# Mutations at the interface of a nanobody and a winged-helix domain

The starting design is a nanobody set against the helices and an adjoining loop of a ribonuclease R winged-helix domain-containing protein from Paraburkholderia. All structures and binding outcomes here are model predictions, and none is an experimental measurement.

Target sequence: MKRDQDLLWGILAVLEASEKGDENDDSIAAALGKTHPDVSFEAIRHHLLLLDDRGLAVQHGAGNWRITDIGHNAVASNPAHVTHMHTRLNQ

Starting nanobody: QVQLVESGGGLVQAGDSLRLACAASGITKSIVSIGWFRQAPGKEREYIARIHLKRKKGYYADSVKGRYTISRDNAKNTAYLQMNSLKPEDTANYYCAALEILFTPSGVRRHYYWGQGTQVTVSS

Modelled complex:
Amino acid sequence: MKRDQDLLWGILAVLEASEKGDENDDSIAAALGKTHPDVSFEAIRHHLLLLDDRGLAVQHGAGNWRITDIGHNAVASNPAHVTHMHTRLNQ
Amino acid sequence: QVQLVESGGGLVQAGDSLRLACAASGITKSIVSIGWFRQAPGKEREYIARIHLKRKKGYYADSVKGRYTISRDNAKNTAYLQMNSLKPEDTANYYCAALEILFTPSGVRRHYYWGQGTQVTVSS
């Protein structure tokens, strides 16, 4: 599945906006269904793993995810356009 | 309409403490956090701290961890930034900011509402 910078940002935004700070992957997919209608569940799972690799999100139980402190700071300090999020956050 | 009014800035000496306040009105359900940025002369606006409104947890940039504390008085819709052990490099205009996250058919959008700023000057 092709990596999508908008999808990485969308997933982080769902987790950031969450009242509890964690969401299961079904809820993440439902929240993004309007903004990313052509994205499969497998693509969302893949991008969650990419966020985990960067320390921006962490899996908490089967299928449940939460944003990390690094992820919260990325949402806050990220420029208005998310095209550079992956590159800037890793450098 | 979201409106943010900062107060508490001023001139202090290095090592002093200062507390900024941000009075917020018009906060909607899509507002996720209230926080603070700063801008020193000739530099870009820098994120420093924010408090998530629903989780009630503060988050901090590395540059200020351990020296700054963010809190909120829910009854007054006011966020506070306590700044300790101030250094000359903390000299900046400090802006309150409210972060809105919207999920729309055109995508996920992040939008900041800004206050007018309050100046903090730390002399050596």

Numbering is sequential along each chain. The binder's CDR2 reaches the target's E16, H72 and the loop around E19, while its CDR3 lies across the helical surface at W9, A13, V14 and A17. Framework residues Y47 and Y60 hydrogen-bond to the target's N73. Each design is compared with the parent sequence, the best so far, which initially is the starting design. All mutations are in the binder.

## R50->W

R50->W, in CDR2, is strongly disfavored by the calculation. Arginine forms a salt bridge with the target's E16, hydrogen-bonds to the H72 backbone and rests on A76. Tryptophan yields no reliable pose, plausibly because a rigid, neutral ring cannot reproduce that charged bridge.

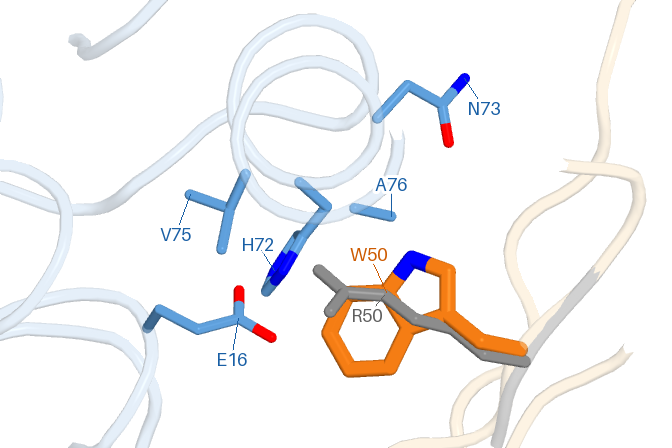
R50->W overlaid on the parent's pose near target E16, H72 and A76, with the old side chain gray, the new one orange and target residues blue. Throughout, dashed lines are the polar contacts of just the one model drawn; a bond that most other predictions lack is treated as absent in the text.

## K54->N

The CDR2 mutation K54->N underperforms in silico. Lysine lies against the target's E19 and pairs with its charge. Asparagine is shorter and neutral, which may explain why the complex becomes uncertain.

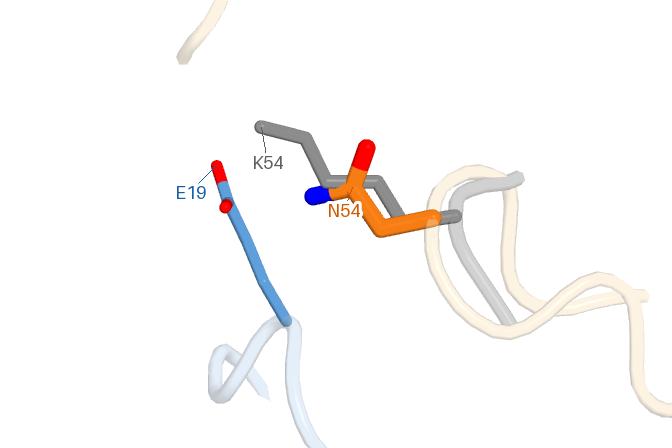
K54->N beside target E19.

## Y59->E

With Y59->E, also in CDR2, the design is expected to be a weaker binder. Tyrosine packs against and hydrogen-bonds to the target's H72. Glutamate gives no dependable pose; it removes the ring and may be repelled by the target's nearby D69.

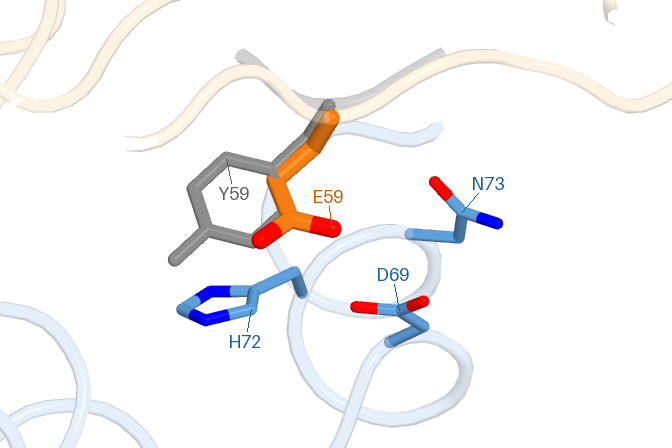
Y59->E with target D69, H72 and N73.

## Y59->F and T104->Q

Together, Y59->F in CDR2 and T104->Q in CDR3 outperform the parent sequence in silico and are carried forward. Phenylalanine keeps the packing on the target's H72 without the hydrogen bond, so the hydroxyl appears dispensable. Position 104 only grazes the target's T35 before and after, and the binder's K54 loses its salt bridge in this model. The contacts do not explain the gain, and neither mutation can be credited alone.

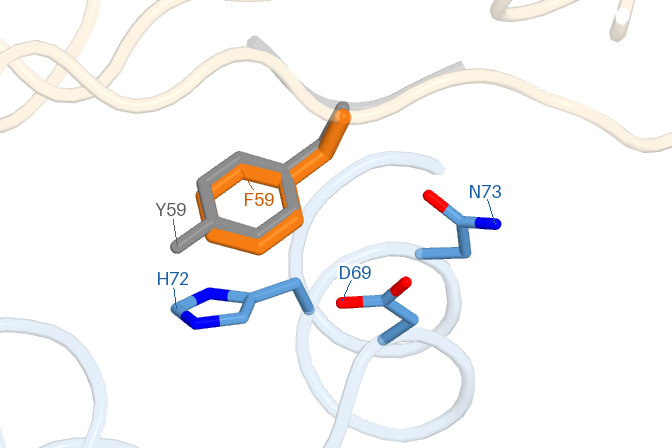
Y59->F with target D69, H72 and N73.

## F59->V and I101->Y

Combining F59->V with the CDR3 mutation I101->Y is inferior by the score. Valine still meets the target's H72 and adds D69. Tyrosine keeps isoleucine's contact with the target's E16, hydrogen-bonds to it and touches A13. However, the binder's V108 and R110 lose their hold on the target's W9. Either the missing ring at 59 or the added bulk at 101 could be responsible.

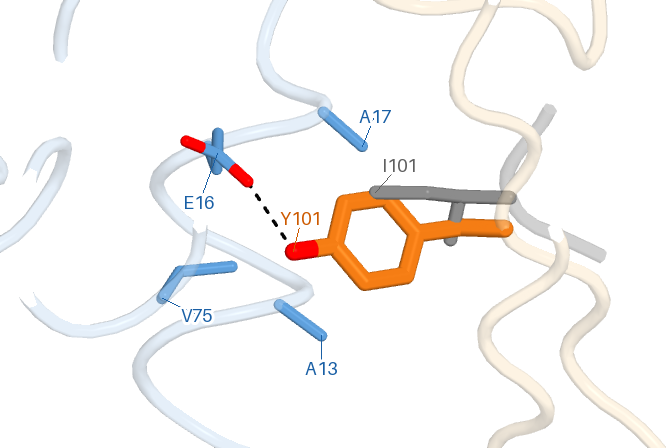
I101->Y with target A13, E16, A17 and V75.

## H111->Y

The calculation disfavors H111->Y in CDR3. Histidine has no stable contact with the target, and tyrosine merely brushes its H81. The binder's V108 parts from the target's W9, hinting at a loop adjustment, but the cause of the decline is unclear.

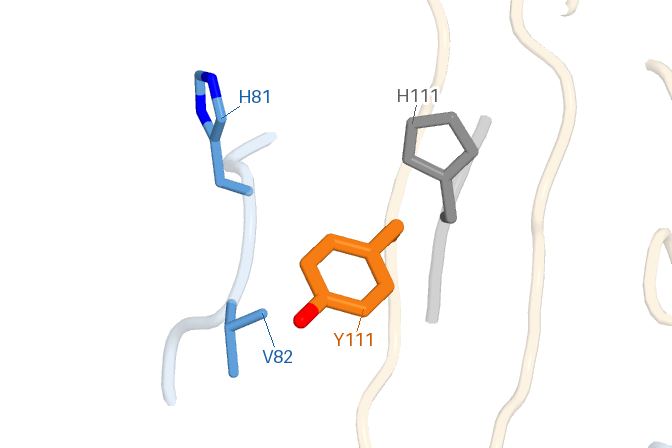
H111->Y near target H81 and V82.

## V108->L

A much weaker binder is expected from V108->L in CDR3. Valine sits against the target's W9 and T35, with a backbone hydrogen bond to W9. Leucine leaves the placement unresolved. Since both are hydrophobic, size or branching is the likelier problem.

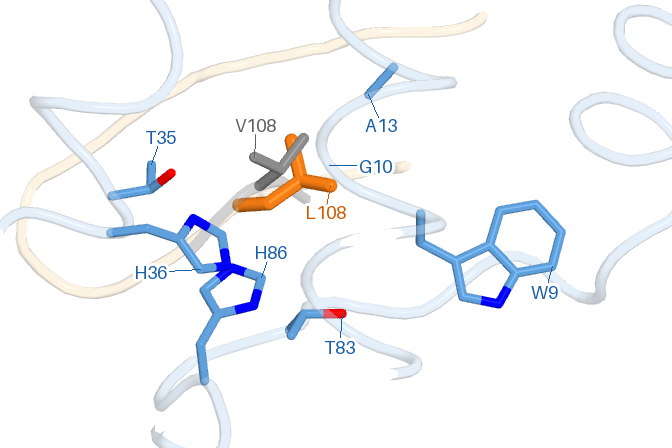
V108->L among target residues including W9, G10 and T35.

## R55->T and F103->R

R55->T in CDR2 with F103->R in CDR3 underperforms badly in silico. In the parent sequence, R55 touches the target's E19 and G21 and hydrogen-bonds to H72, while F103 covers A13, V14 and A17. No credible pose remains. A charge on that nonpolar patch is probably costly, although the two effects cannot be separated.

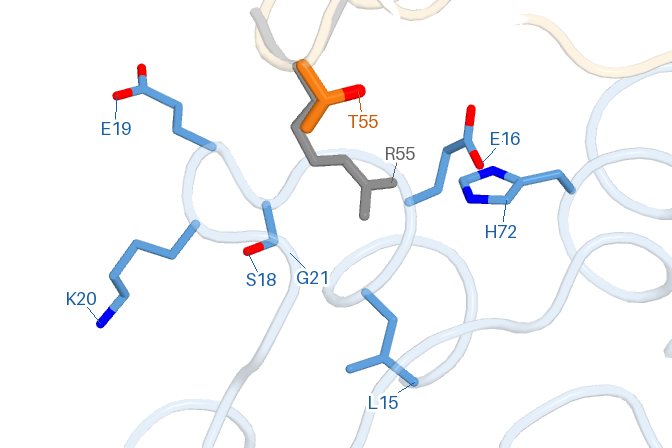
R55->T overlaid on the parent's pose near target E19, G21 and H72.

## R50->E

By the score, R50->E is far inferior. It replaces the salt-bridge partner of the target's E16 with a like charge, and the model cannot settle on a pose. Repulsion probably compounds the loss of arginine's contacts.

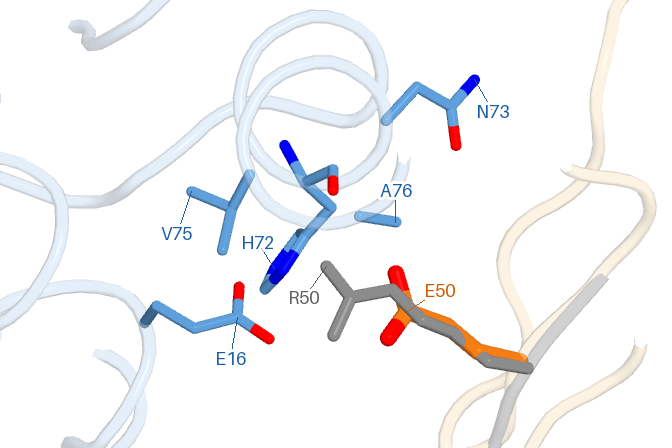
R50->E overlaid on the parent's pose near target E16, H72 and A76.

## R50->Y

The calculation heavily disfavors R50->Y, which also lacks a trustworthy pose. Tyrosine can donate a hydrogen bond, but apparently that cannot replace a positive group spanning the target's E16 and the H72 backbone.

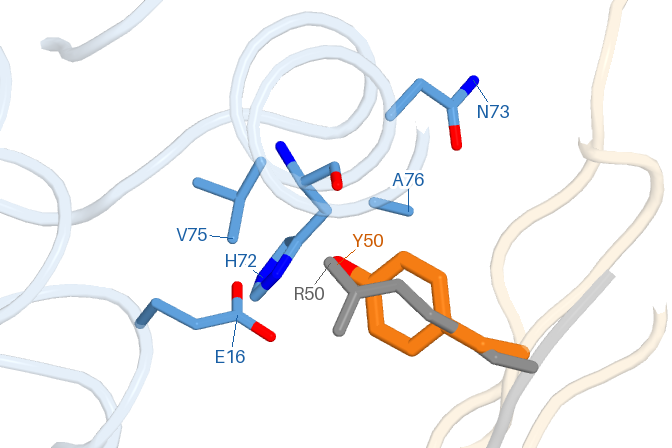
R50->Y overlaid on the parent's pose near target E16, H72 and A76.

## R50->H and F103->L

The design with R50->H and F103->L is expected to bind far more weakly. Histidine is short and mostly neutral, a poor stand-in for arginine at the target's E16, and leucine offers less surface to A13, V14 and A17. The uncertain pose echoes the other replacements of R50, though F103->L may contribute.

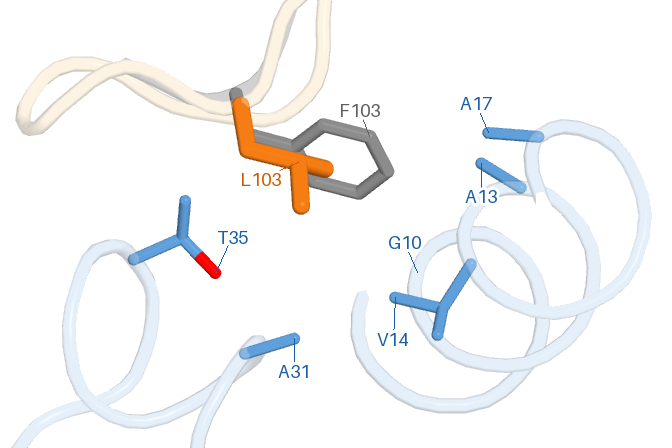
F103->L near target A13, V14 and A17.

## R110->F

R110->F, in CDR3, is favored by the calculation and joins the parent sequence. Arginine lies on the target's W9 and hydrogen-bonds to the V75 backbone. Phenylalanine instead packs against W9, A13 and V75, a hydrophobic group that seems better matched by a ring than by a charge. The binder's V108 loses its contacts with W9 here too, so that loss need not be decisive.

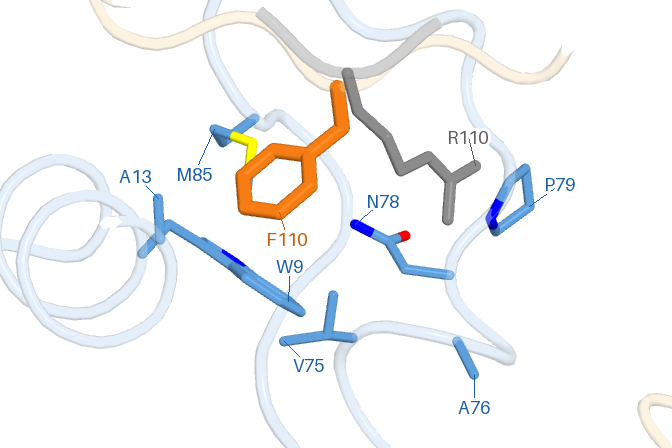
R110->F with target W9, A13 and V75.

## F103->I

F103->I underperforms the new parent sequence in silico. Phenylalanine now spans the target's A13, V14, L32 and T35, whereas isoleucine reaches only A13 and V14. Hydrophobicity alone seems insufficient without the ring's breadth.

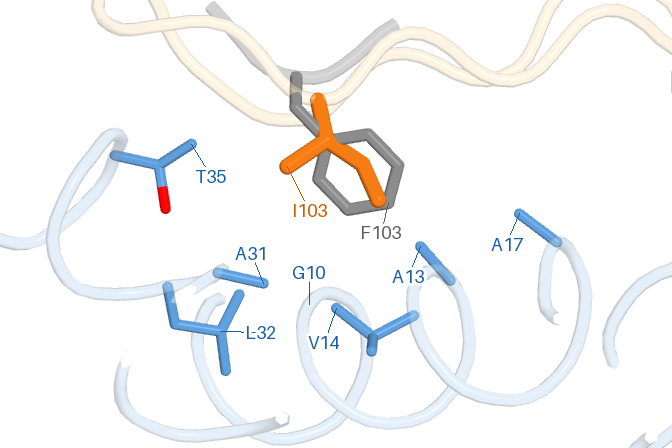
F103->I with target A13, V14, L32 and T35.

## F103->L and F110->Y

Pairing F103->L with F110->Y gives a design inferior by the score. Leucine retains the target's V14 and T35 but gives up A13 and L32. Tyrosine preserves the packing at 110, reaches the target's H81 and hydrogen-bonds to the backbone of W9 and A13, while the binder's V32 leaves E16. Reduced coverage at 103 would fit the isoleucine result, but the hydroxyl's own effect is unknown.

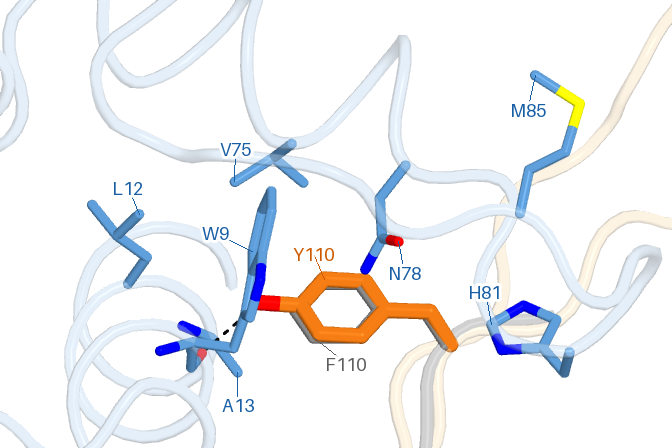
F110->Y with target W9, A13, V75 and H81.

## R55->L

R55->L is expected to give a stronger binder and is retained. Arginine leans on the target's E19 and G21 without forming a salt bridge; leucine settles on K20 and G21. Elsewhere, the binder's K57 pairs with the target's D69, F59 gains D69 and Y47 gains S77, although V32 loses E16 and R50 loses its hydrogen bond to H72. A compact nonpolar group may let CDR2 seat better against the loop.

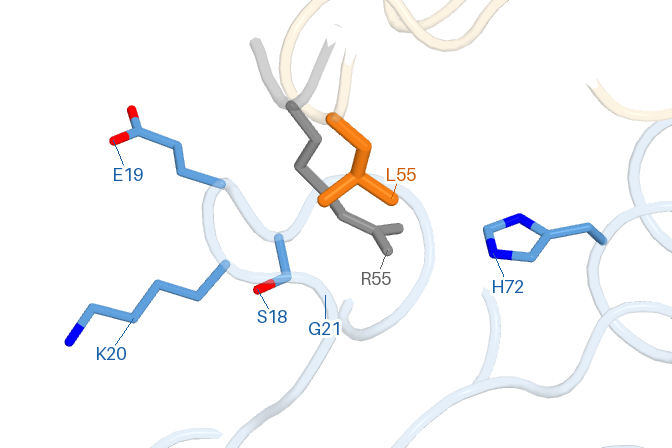
R55->L with target E19, K20 and G21.

## I101->V

The calculation disfavors I101->V. Isoleucine touches the target's A13 and E16, but valine, a carbon shorter, keeps only A13. The binder's V108 gains A13 while its W114 loses V82. Isoleucine's extra reach probably helps fill this spot.

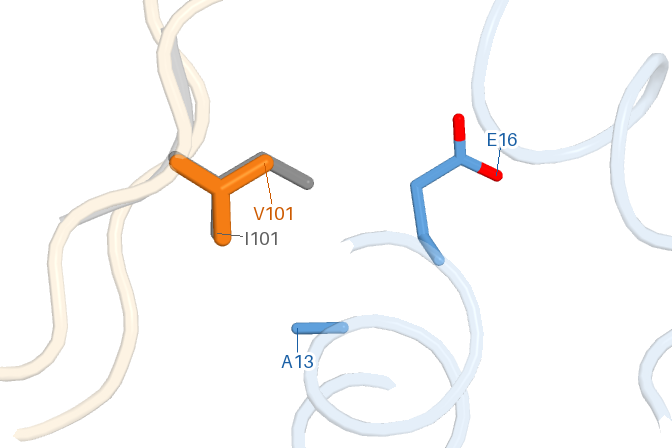
I101->V with target A13 and E16.

## L55->N and G107->M

L55->N with the CDR3 mutation G107->M is greatly inferior by the score. Asparagine trades leucine's packing on the target's K20 and G21 for contact with E19, including a backbone hydrogen bond. Methionine, like glycine, only skims the target's T35. The pose shifts: the binder's R50 gains contacts with H72, but its framework loses contacts with N73, S77 and V82. Polarity at 55 or reduced loop flexibility at 107 could underlie this.

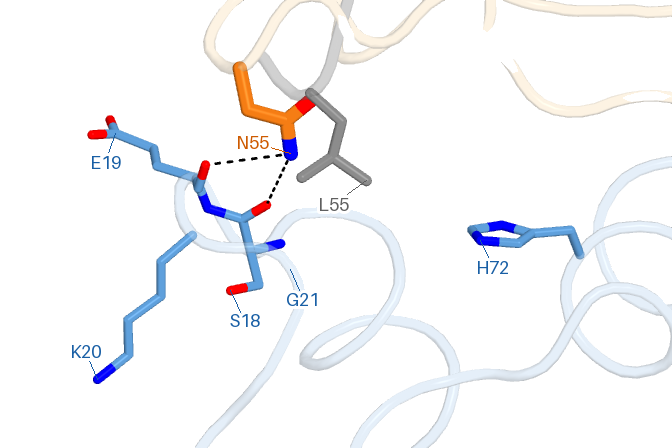
L55->N with target E19, K20 and G21.

## What the target wants from a binder

The best design carries R55->L, Y59->F, T104->Q and R110->F. It far outperforms the starting design in silico, with a confidently predicted interface.

Final nanobody: QVQLVESGGGLVQAGDSLRLACAASGITKSIVSIGWFRQAPGKEREYIARIHLKLKKGFYADSVKGRYTISRDNAKNTAYLQMNSLKPEDTANYYCAALEILFQPSGVRFHYYWGQGTQVTVSS

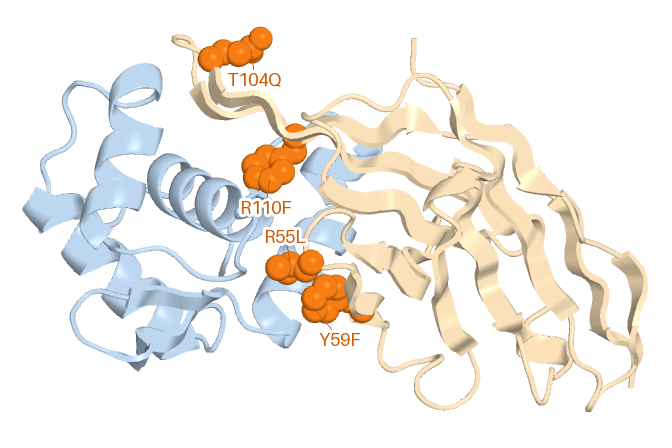
The final complex, with the target pale blue, the binder pale orange and side chains that differ from the start as orange spheres.

The predictions favor a polar anchor flanked by nonpolar packing. The anchor is the binder's R50, which in the final model again bridges the target's E16 and the H72 backbone. Lysines at binder positions 54 and 57 pair with the target's E19 and D69, though K57 is never varied. Also unvaried are the framework's Y47 and Y60, which hold the target's N73.

For packing, the calculation prefers phenylalanine at binder position 103 over the target's A13, V14 and A17, and at 110 against W9, A13 and V75. It favors leucine at 55 on the K20 and G21 loop, isoleucine at 101 and valine at 108, and appears to prefer a ring at 59 beside H72.

The predictions argue against replacing R50, removing the charge at 54, placing an acid at 59 or tyrosine at 111, shrinking 101 or 103, and enlarging 108. Added hydrogen bonds do not guarantee a better predicted binder, and on this target's nonpolar patches a well-fitted side chain appears to matter more.